Engineer: The target is a bacteriophage head-tail adaptor from Clostridium.

Target sequence: MDLNTRIDFIIEKNITDEDGFDISTKEVVYSCWANRKVLSASKEFLSSGTDNYKEVVSFGVRYCPFTSELDSLSYKIKHKGKTYNIIQVDDTSKDFIYFKGENVNGQ

Starting minibinder sequence: PLSEDEKDEIMYGSYVFIYEKMDKGELTEQLIKDLVSILKKIYSPEKVRGMRYMFYLALEKQREAQQ

Backbone model:
């Protein structure tokens, strides 16, 4: 597998301040080379009448045990300014782990 | 100066070290502090904060498993 592109793993934390407001923070927890493969790109129609573009990508990385110890749904992948929500993790191999990420509207 | 690949290996090795200590019940706050002080010399504050957060989660998980 060719690890030829850079990604960051980020975690988004919500903190409630003294006034009860939620404050979101983003931290880079890990950076590495990855293999990026687009699995699908599709257009969705929302009930609001606007179009939505979804891109689903597989990121293959060298296995690292930190992901098996995370219990957070706020874990995301950042690649070239795009943020991917992790919708599936394949950690059945001890050599590589594959993350299926979803990006909406190039955000 | 360290190359990007060398920094990647240090980051990977740091996680492996912390998680192996956790699995053996040998992780301590002092180990985390010492490692973080070294990482501050290599990585941006943003990355150090992220790694430190993860290392303390590992310590919390070790403590829970020992209950």
């Amino acid at each position: 597998m060719d690890l030829n592109t850079r990604i960051d793993f980020i975690i988004e934390k919500n903190i409630t301040d003294e006034d009860g407001f939620d404050i979101s923070t983003k931290e880079v927890v890990y950076s590495c080379w990855a293999n990026r493969k687009v699995l699908s790109a599709s257009k969705e129609f929302l009930s609001s009448g606007t179009d939505n573009y979804k891109e689903v990508v597989s990121f293959g990385v060298r296995y690292c045990p930190f992901t098996s110890e995370l219990d957070s749904l706020s874990y995301k992948i950042k690649h070239k300014g795009k943020t991917y929500n992790i919708i599936q993790v394949d950690d059945t191999s001890k050599d590589f782990i594959y993350f299926k990420g979803e990006n909406v509207n190039g955000q | 100066p360290l190359s990007e690949d060398e920094k990647d290996e240090i980051m990977y090795g740091s996680y492996v070290f912390i998680y192996e200590k956790m699995d053996k019940g040998e992780l301590t706050e002092q180990l985390i502090k010492d490692l973080v002080s070294i990482l501050k010399k290599i990585y941006s504050p943003e990355k150090v904060r992220g790694m430190r957060y993860m290392f303390y989660l590992a310590l919390e998980k070790q403590r829970e498993a020992q209950q």

Analyst: All structures and changes in binding described here are predictions, not measurements.

Engineer: What does Tyr12Trp, in the binder's first helix, do?

Analyst: It is expected to enhance affinity, and becomes the template. Both rings rest against target Arg62 and Cys64, but tryptophan also hydrogen-bonds to the backbone of target Tyr63. That bond and the broader ring may account for the gain.

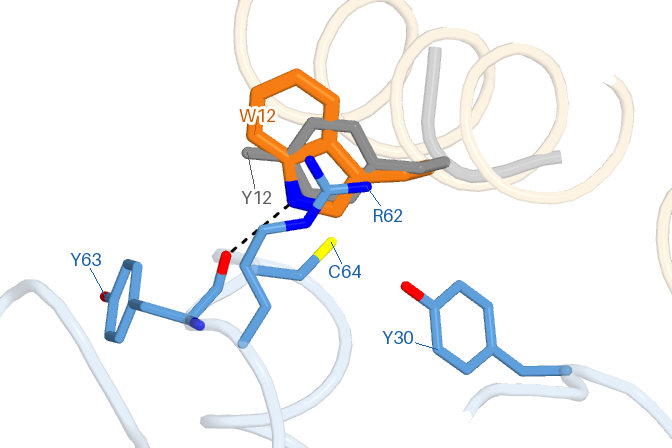
Tyr12Trp, with the old side chain gray, the new one orange, and target Tyr30, Arg62, Tyr63 and Cys64 blue. Dashes in these pictures mark polar contacts in a single prediction; the discussion ignores those that don't recur across predictions.

Engineer: And Met54Thr, in the third helix?

Analyst: Predicted affinity is about level, so the template stays. Methionine reaches target Val29, Phe66 and Tyr75, whereas the shorter threonine keeps only Phe66. A new contact between binder Val16 and target Pro65 may partly compensate.

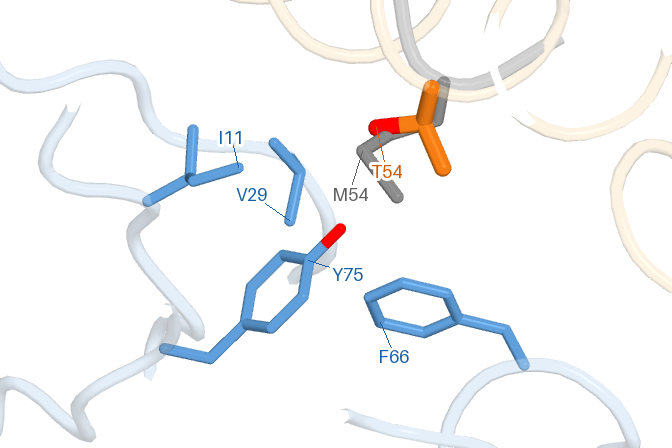
Met54Thr beside target Val29, Phe66 and Tyr75.

Engineer: How does Lys47Phe + Tyr53Glu + Met54Asn fare, all in that helix?

Analyst: Predicted affinity falls sharply. Phenylalanine adds contact with target Tyr30, and asparagine hydrogen-bonds to target Tyr75. Glutamate forms a salt bridge with target Lys13, but leaves Ile11 and sits near the negative Glu27. Charge repulsion or a polar amide in greasy surroundings could be responsible; neither is isolated.

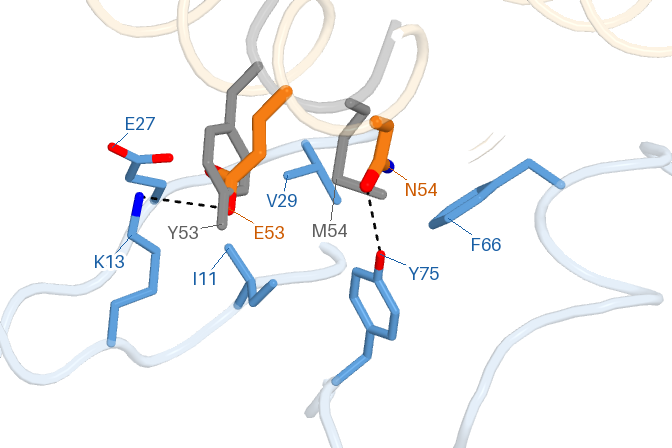
Met54Asn and Tyr53Glu among target Lys13, Glu27, Val29 and Tyr75.

Engineer: What about Met11Ile + Tyr15Asp, in the first helix?

Analyst: The pair is predicted to destabilize the complex greatly, and the binder cannot be placed reliably. In the template, binder Met11 touches target Tyr30 and Ser31, while binder Tyr15 lies against target Tyr30 and Phe66 and bonds to the Val29 backbone. Replacing that ring with a short acid plausibly hurts, though isoleucine may contribute.

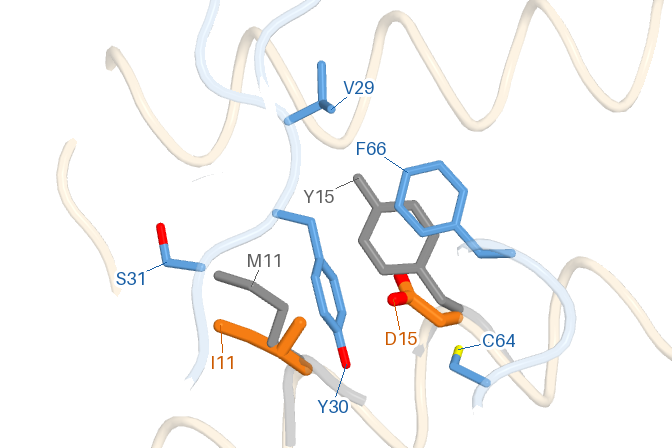
Tyr15Asp and Met11Ile laid onto the template's pose, near target Val29, Tyr30, Ser31 and Phe66.

Engineer: Does Asp5Leu, early in that helix, change anything?

Analyst: The variant is roughly equal by the score and is not kept. Aspartate hydrogen-bonds to target Trp33, while leucine finds no lasting partner, suggesting that this bond is worth little.

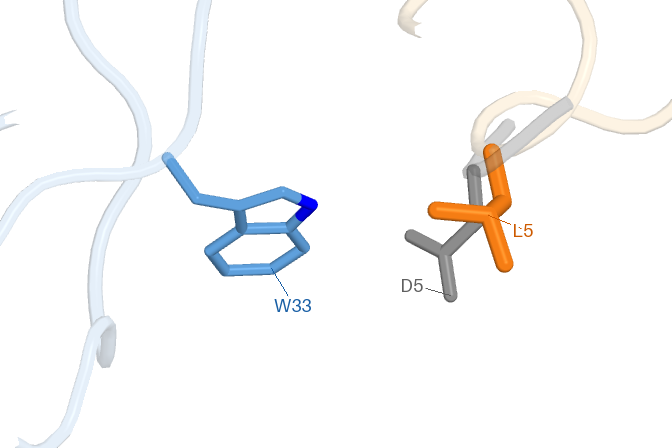
Asp5Leu near target Trp33.

Engineer: And Asp8Asn, one turn along?

Analyst: It is predicted to diminish binding severely. The salt bridge to target Arg6 becomes an ordinary hydrogen bond. Asparagine has nearly aspartate's shape but is neutral, so the negative charge seems to be what counts.

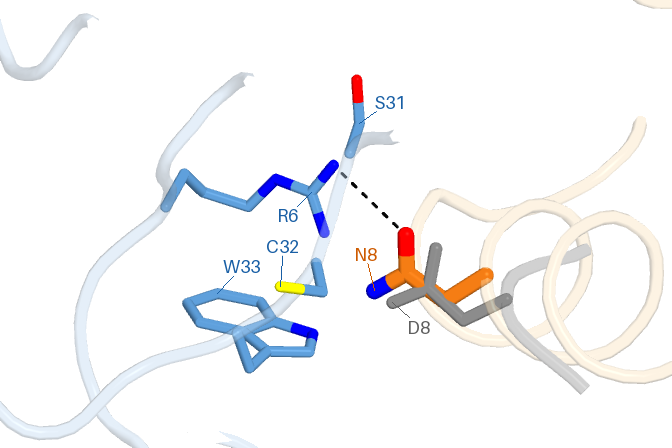
Asp8Asn with target Arg6, Cys32 and Trp33.

Engineer: What comes of Arg49His, in the third helix?

Analyst: Expected affinity hardly moves, and arginine stays. Histidine remains against target Glu27, with a hydrogen bond replacing the salt bridge. This charge pair appears much more dispensable than the one at target Arg6.

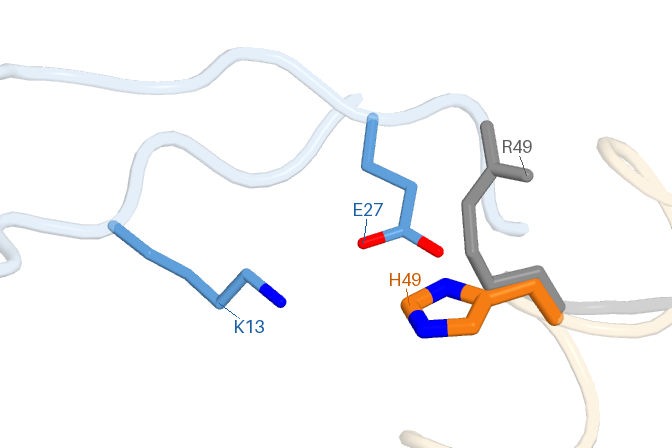
Arg49His beside target Lys13 and Glu27.

Engineer: How about Tyr19His + Tyr53His, one in each of those helices?

Analyst: Predicted affinity rises, and both mutations enter the template. Binder His19 keeps tyrosine's contacts with target Phe66 and Glu69, adds Pro65, and hydrogen-bonds to Glu69. Binder His53 gives up target Ile11 but bonds to Lys13 and Glu27. Compact polar rings may suit these charged patches, though the credit cannot be divided.

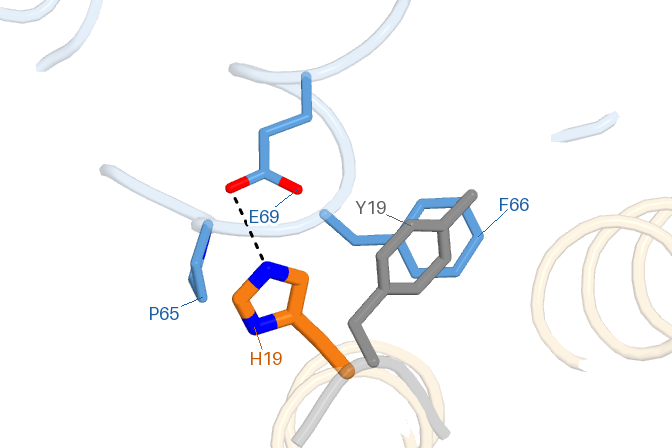
Tyr19His with target Pro65, Phe66 and Glu69.

Engineer: What does Lys47Gln do in the third helix?

Analyst: Predicted binding is essentially unchanged, so the template stands. Glutamine still leans on target Val28 but lacks lysine's hydrogen bond to target Ser31. Neither that bond nor the positive charge seems essential.

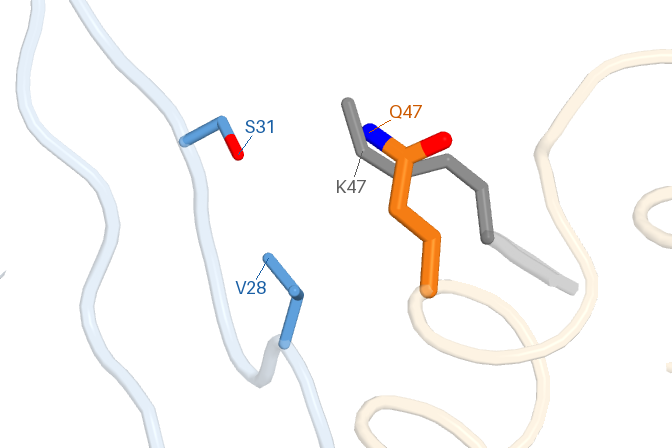
Lys47Gln near target Val28 and Ser31.

Engineer: And within Glu4Thr + Lys47Gln + Met54Val?

Analyst: This variant is superior by the score and becomes the template. Threonine, early in the first helix, surrenders a salt bridge to target Arg6, and glutamine again keeps only target Val28. Valine retains target Val29 and exchanges Phe66 and Tyr75 for Leu70. A compact hydrophobic group may fit better there, but this variant alone cannot establish that.

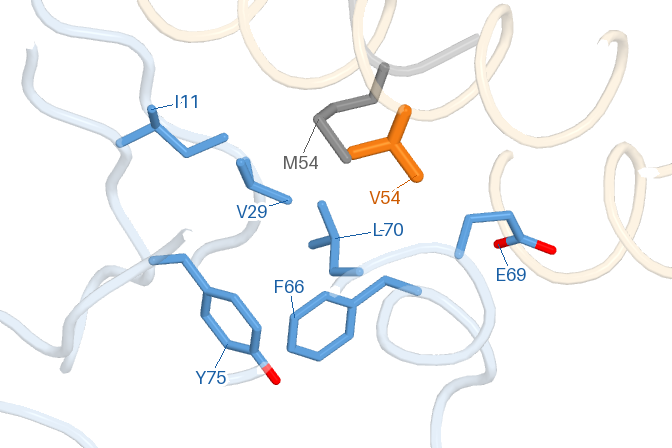
Met54Val among target Val29, Phe66, Leu70 and Tyr75.

Engineer: What happens with Trp12Phe + Tyr15Asn + Arg49Gln?

Analyst: It is expected to reduce affinity greatly. The three positions lose their hydrogen bonds to the target backbone, at Tyr63, Val29 and Lys26 respectively. Asparagine also abandons target Cys64 and Phe66, keeping only Tyr30. This again suggests that binder Tyr15 is an anchor, although it does not change alone.

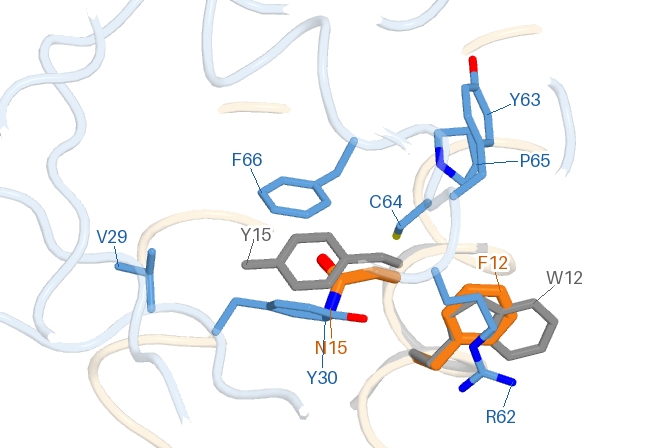
Tyr15Asn and Trp12Phe with target Val29, Tyr30, Tyr63, Cys64 and Phe66.

Engineer: How does Asp5Tyr + Gly50Arg turn out?

Analyst: Predicted affinity drops steeply. Tyrosine loses the bond to target Trp33, a loss tolerated earlier with leucine. Suspicion therefore falls on the third helix, where glycine only grazes target Glu27, Val28 and Val29. Arginine presses against Val29, and the backbone bond between binder Glu46 and target Val28 disappears, perhaps because the added bulk displaces the helix.

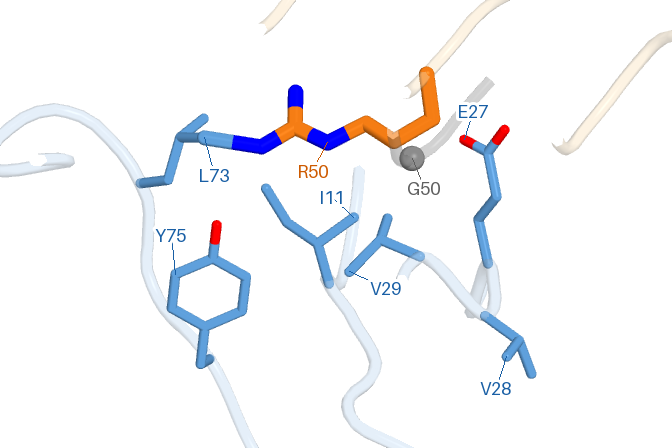
Gly50Arg facing target Glu27, Val28 and Val29.

Engineer: What about Asp8Val?

Analyst: It is far inferior by the score. Valine gains contact with target Cys32 and Trp33 but forfeits the salt bridge to Arg6. A polar and a hydrophobic replacement both fare badly, strengthening the case for a negative charge here.

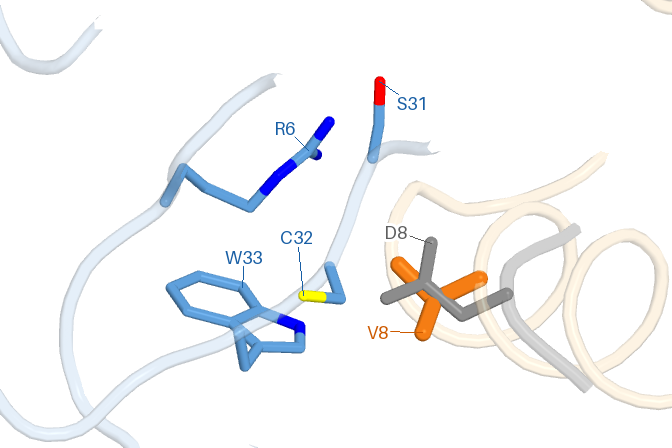
Asp8Val beside target Arg6, Cys32 and Trp33.

Engineer: And Asp5Asn?

Analyst: Predicted affinity holds about steady, and the mutation is not adopted. Asparagine preserves the hydrogen bond to target Trp33. The swap that is costly at binder position 8 seems harmless where the aspartate has no salt bridge to lose.

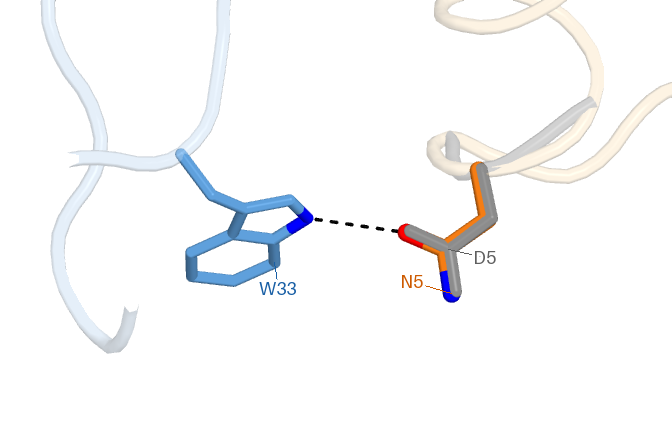
Asp5Asn next to target Trp33.

Engineer: What is the result of Thr4Leu + Trp12Tyr + Glu46Ser?

Analyst: The combination is predicted to destabilize the complex markedly. Leucine settles against target Arg6 and Trp33, where threonine only brushes Arg6. Tyrosine keeps tryptophan's partners, this time including the target Tyr63 backbone. Serine, in the third helix, loses a salt bridge to target Lys26 and the backbone bond to Val28. Those losses and the smaller ring may both matter.

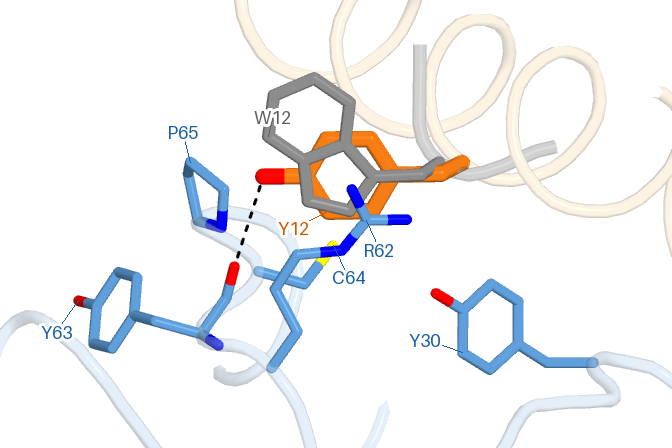
Trp12Tyr with target Arg62, Tyr63 and Cys64.

Engineer: What does Trp12Phe do alone?

Analyst: It is expected to reduce affinity. Phenylalanine still meets target Arg62 and Cys64, but offers less surface and has no side-chain donor for the Tyr63 backbone. Being aromatic is apparently not enough.

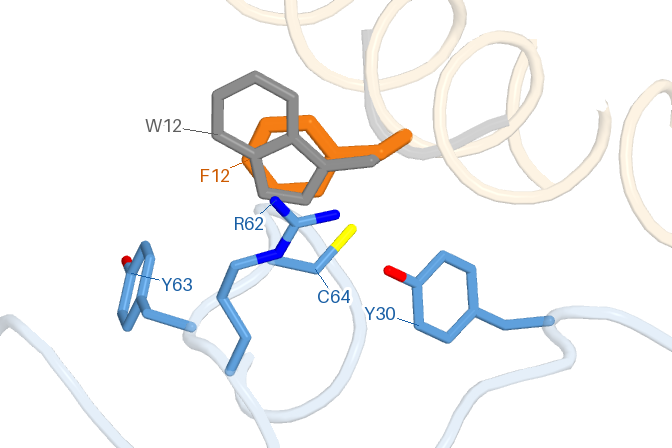
Trp12Phe against target Arg62, Tyr63 and Cys64.

Engineer: And Val54Met, restoring the starting residue?

Analyst: Predicted affinity falls, so valine stays. Methionine keeps target Val29 but reaches Tyr75 instead of Leu70. This isolates position 54 and supports a role for valine in the earlier gain. Since the similarly shaped threonine only matched methionine, the site probably favors a side chain both compact and nonpolar.

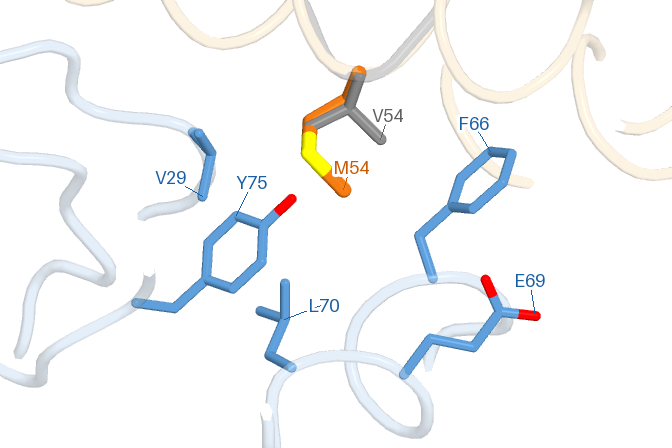
Val54Met among target Val29, Leu70 and Tyr75.

Engineer: How does Trp12Arg + Glu46Ser fare?

Analyst: It is predicted to diminish binding. Arginine maintains tryptophan's contacts, including the bond to target Tyr63, but brings a positive charge close to target Arg62. Serine again loses the links to target Lys26 and the Val28 backbone. Either mutation could explain the decline.

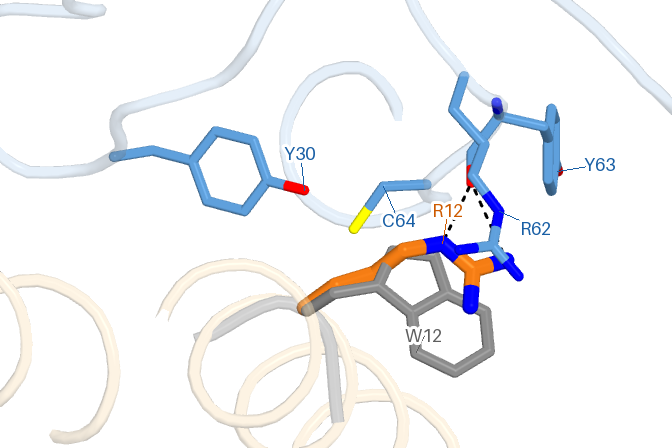
Trp12Arg near target Arg62, Tyr63 and Cys64.

Engineer: What about Val16Tyr + Gln47Trp + Arg49Glu, spanning the first and third helices?

Analyst: The variant is greatly inferior by the score. Tyrosine keeps target Pro65 and adds Tyr63, while tryptophan keeps target Val28 and adds Ser31. Glutamate loses arginine's bond to the target Lys26 backbone and only skims Glu27, and binder Glu46 loses its backbone bond to target Val28. Crowding or an acid beside an acid might outweigh the added contacts.

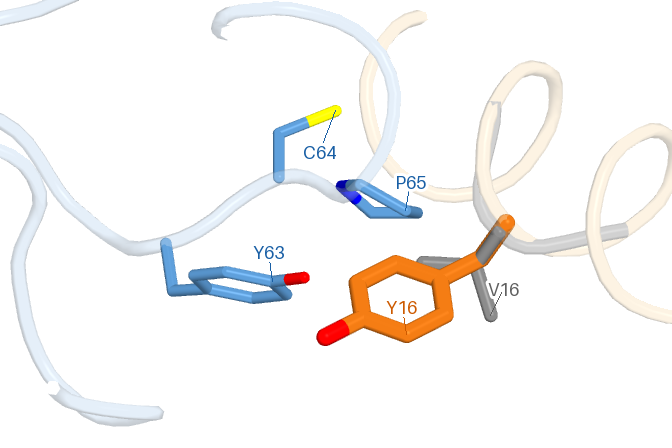
Val16Tyr with target Tyr63, Cys64 and Pro65.

Engineer: Which design is best overall?

Analyst: The template carrying Glu4Thr + Tyr12Trp + Tyr19His + Lys47Gln + Tyr53His + Met54Val. Its predicted affinity is far above that of the starting design, and its interface is modelled with confidence.

Final sequence: PLSTDEKDEIMWGSYVFIHEKMDKGELTEQLIKDLVSILKKIYSPEQVRGMRHVFYLALEKQREAQQ

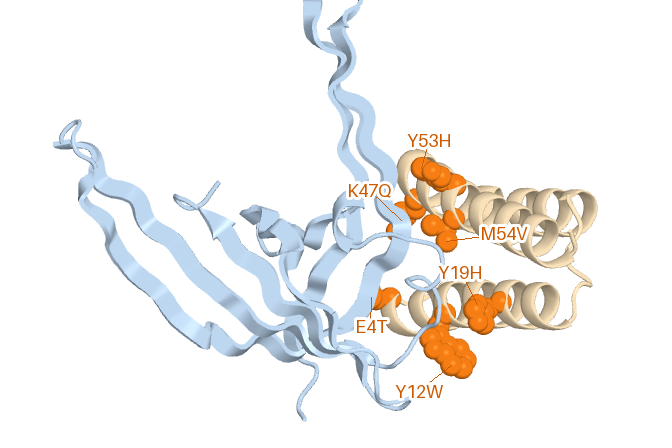
The final complex, with the target pale blue, the binder pale orange and side chains that differ from the start as orange spheres.

Engineer: So what does this target want from a binder?

Analyst: On the binder's first helix, the predictions favor aspartate at 8 to pair with target Arg6, and tryptophan at 12 to cover target Arg62 and Cys64 while bonding to the Tyr63 backbone. On the third, they favor a compact, nonpolar valine at 54 against target Val29 and Leu70.

With less certainty, because the evidence comes from combined mutations, they favor binder Tyr15 against target Tyr30 and Phe66, histidines at 19 and 53, Glu46 near target Lys26, and glycine at 50. Binder positions 5, 47 and 49 tolerate the single replacements tried.

The predictions argue against neutralizing position 8 or shrinking the ring at 12, and probably against short polar residues at 15, bulk at 50, and like charges beside target Glu27 or Arg62.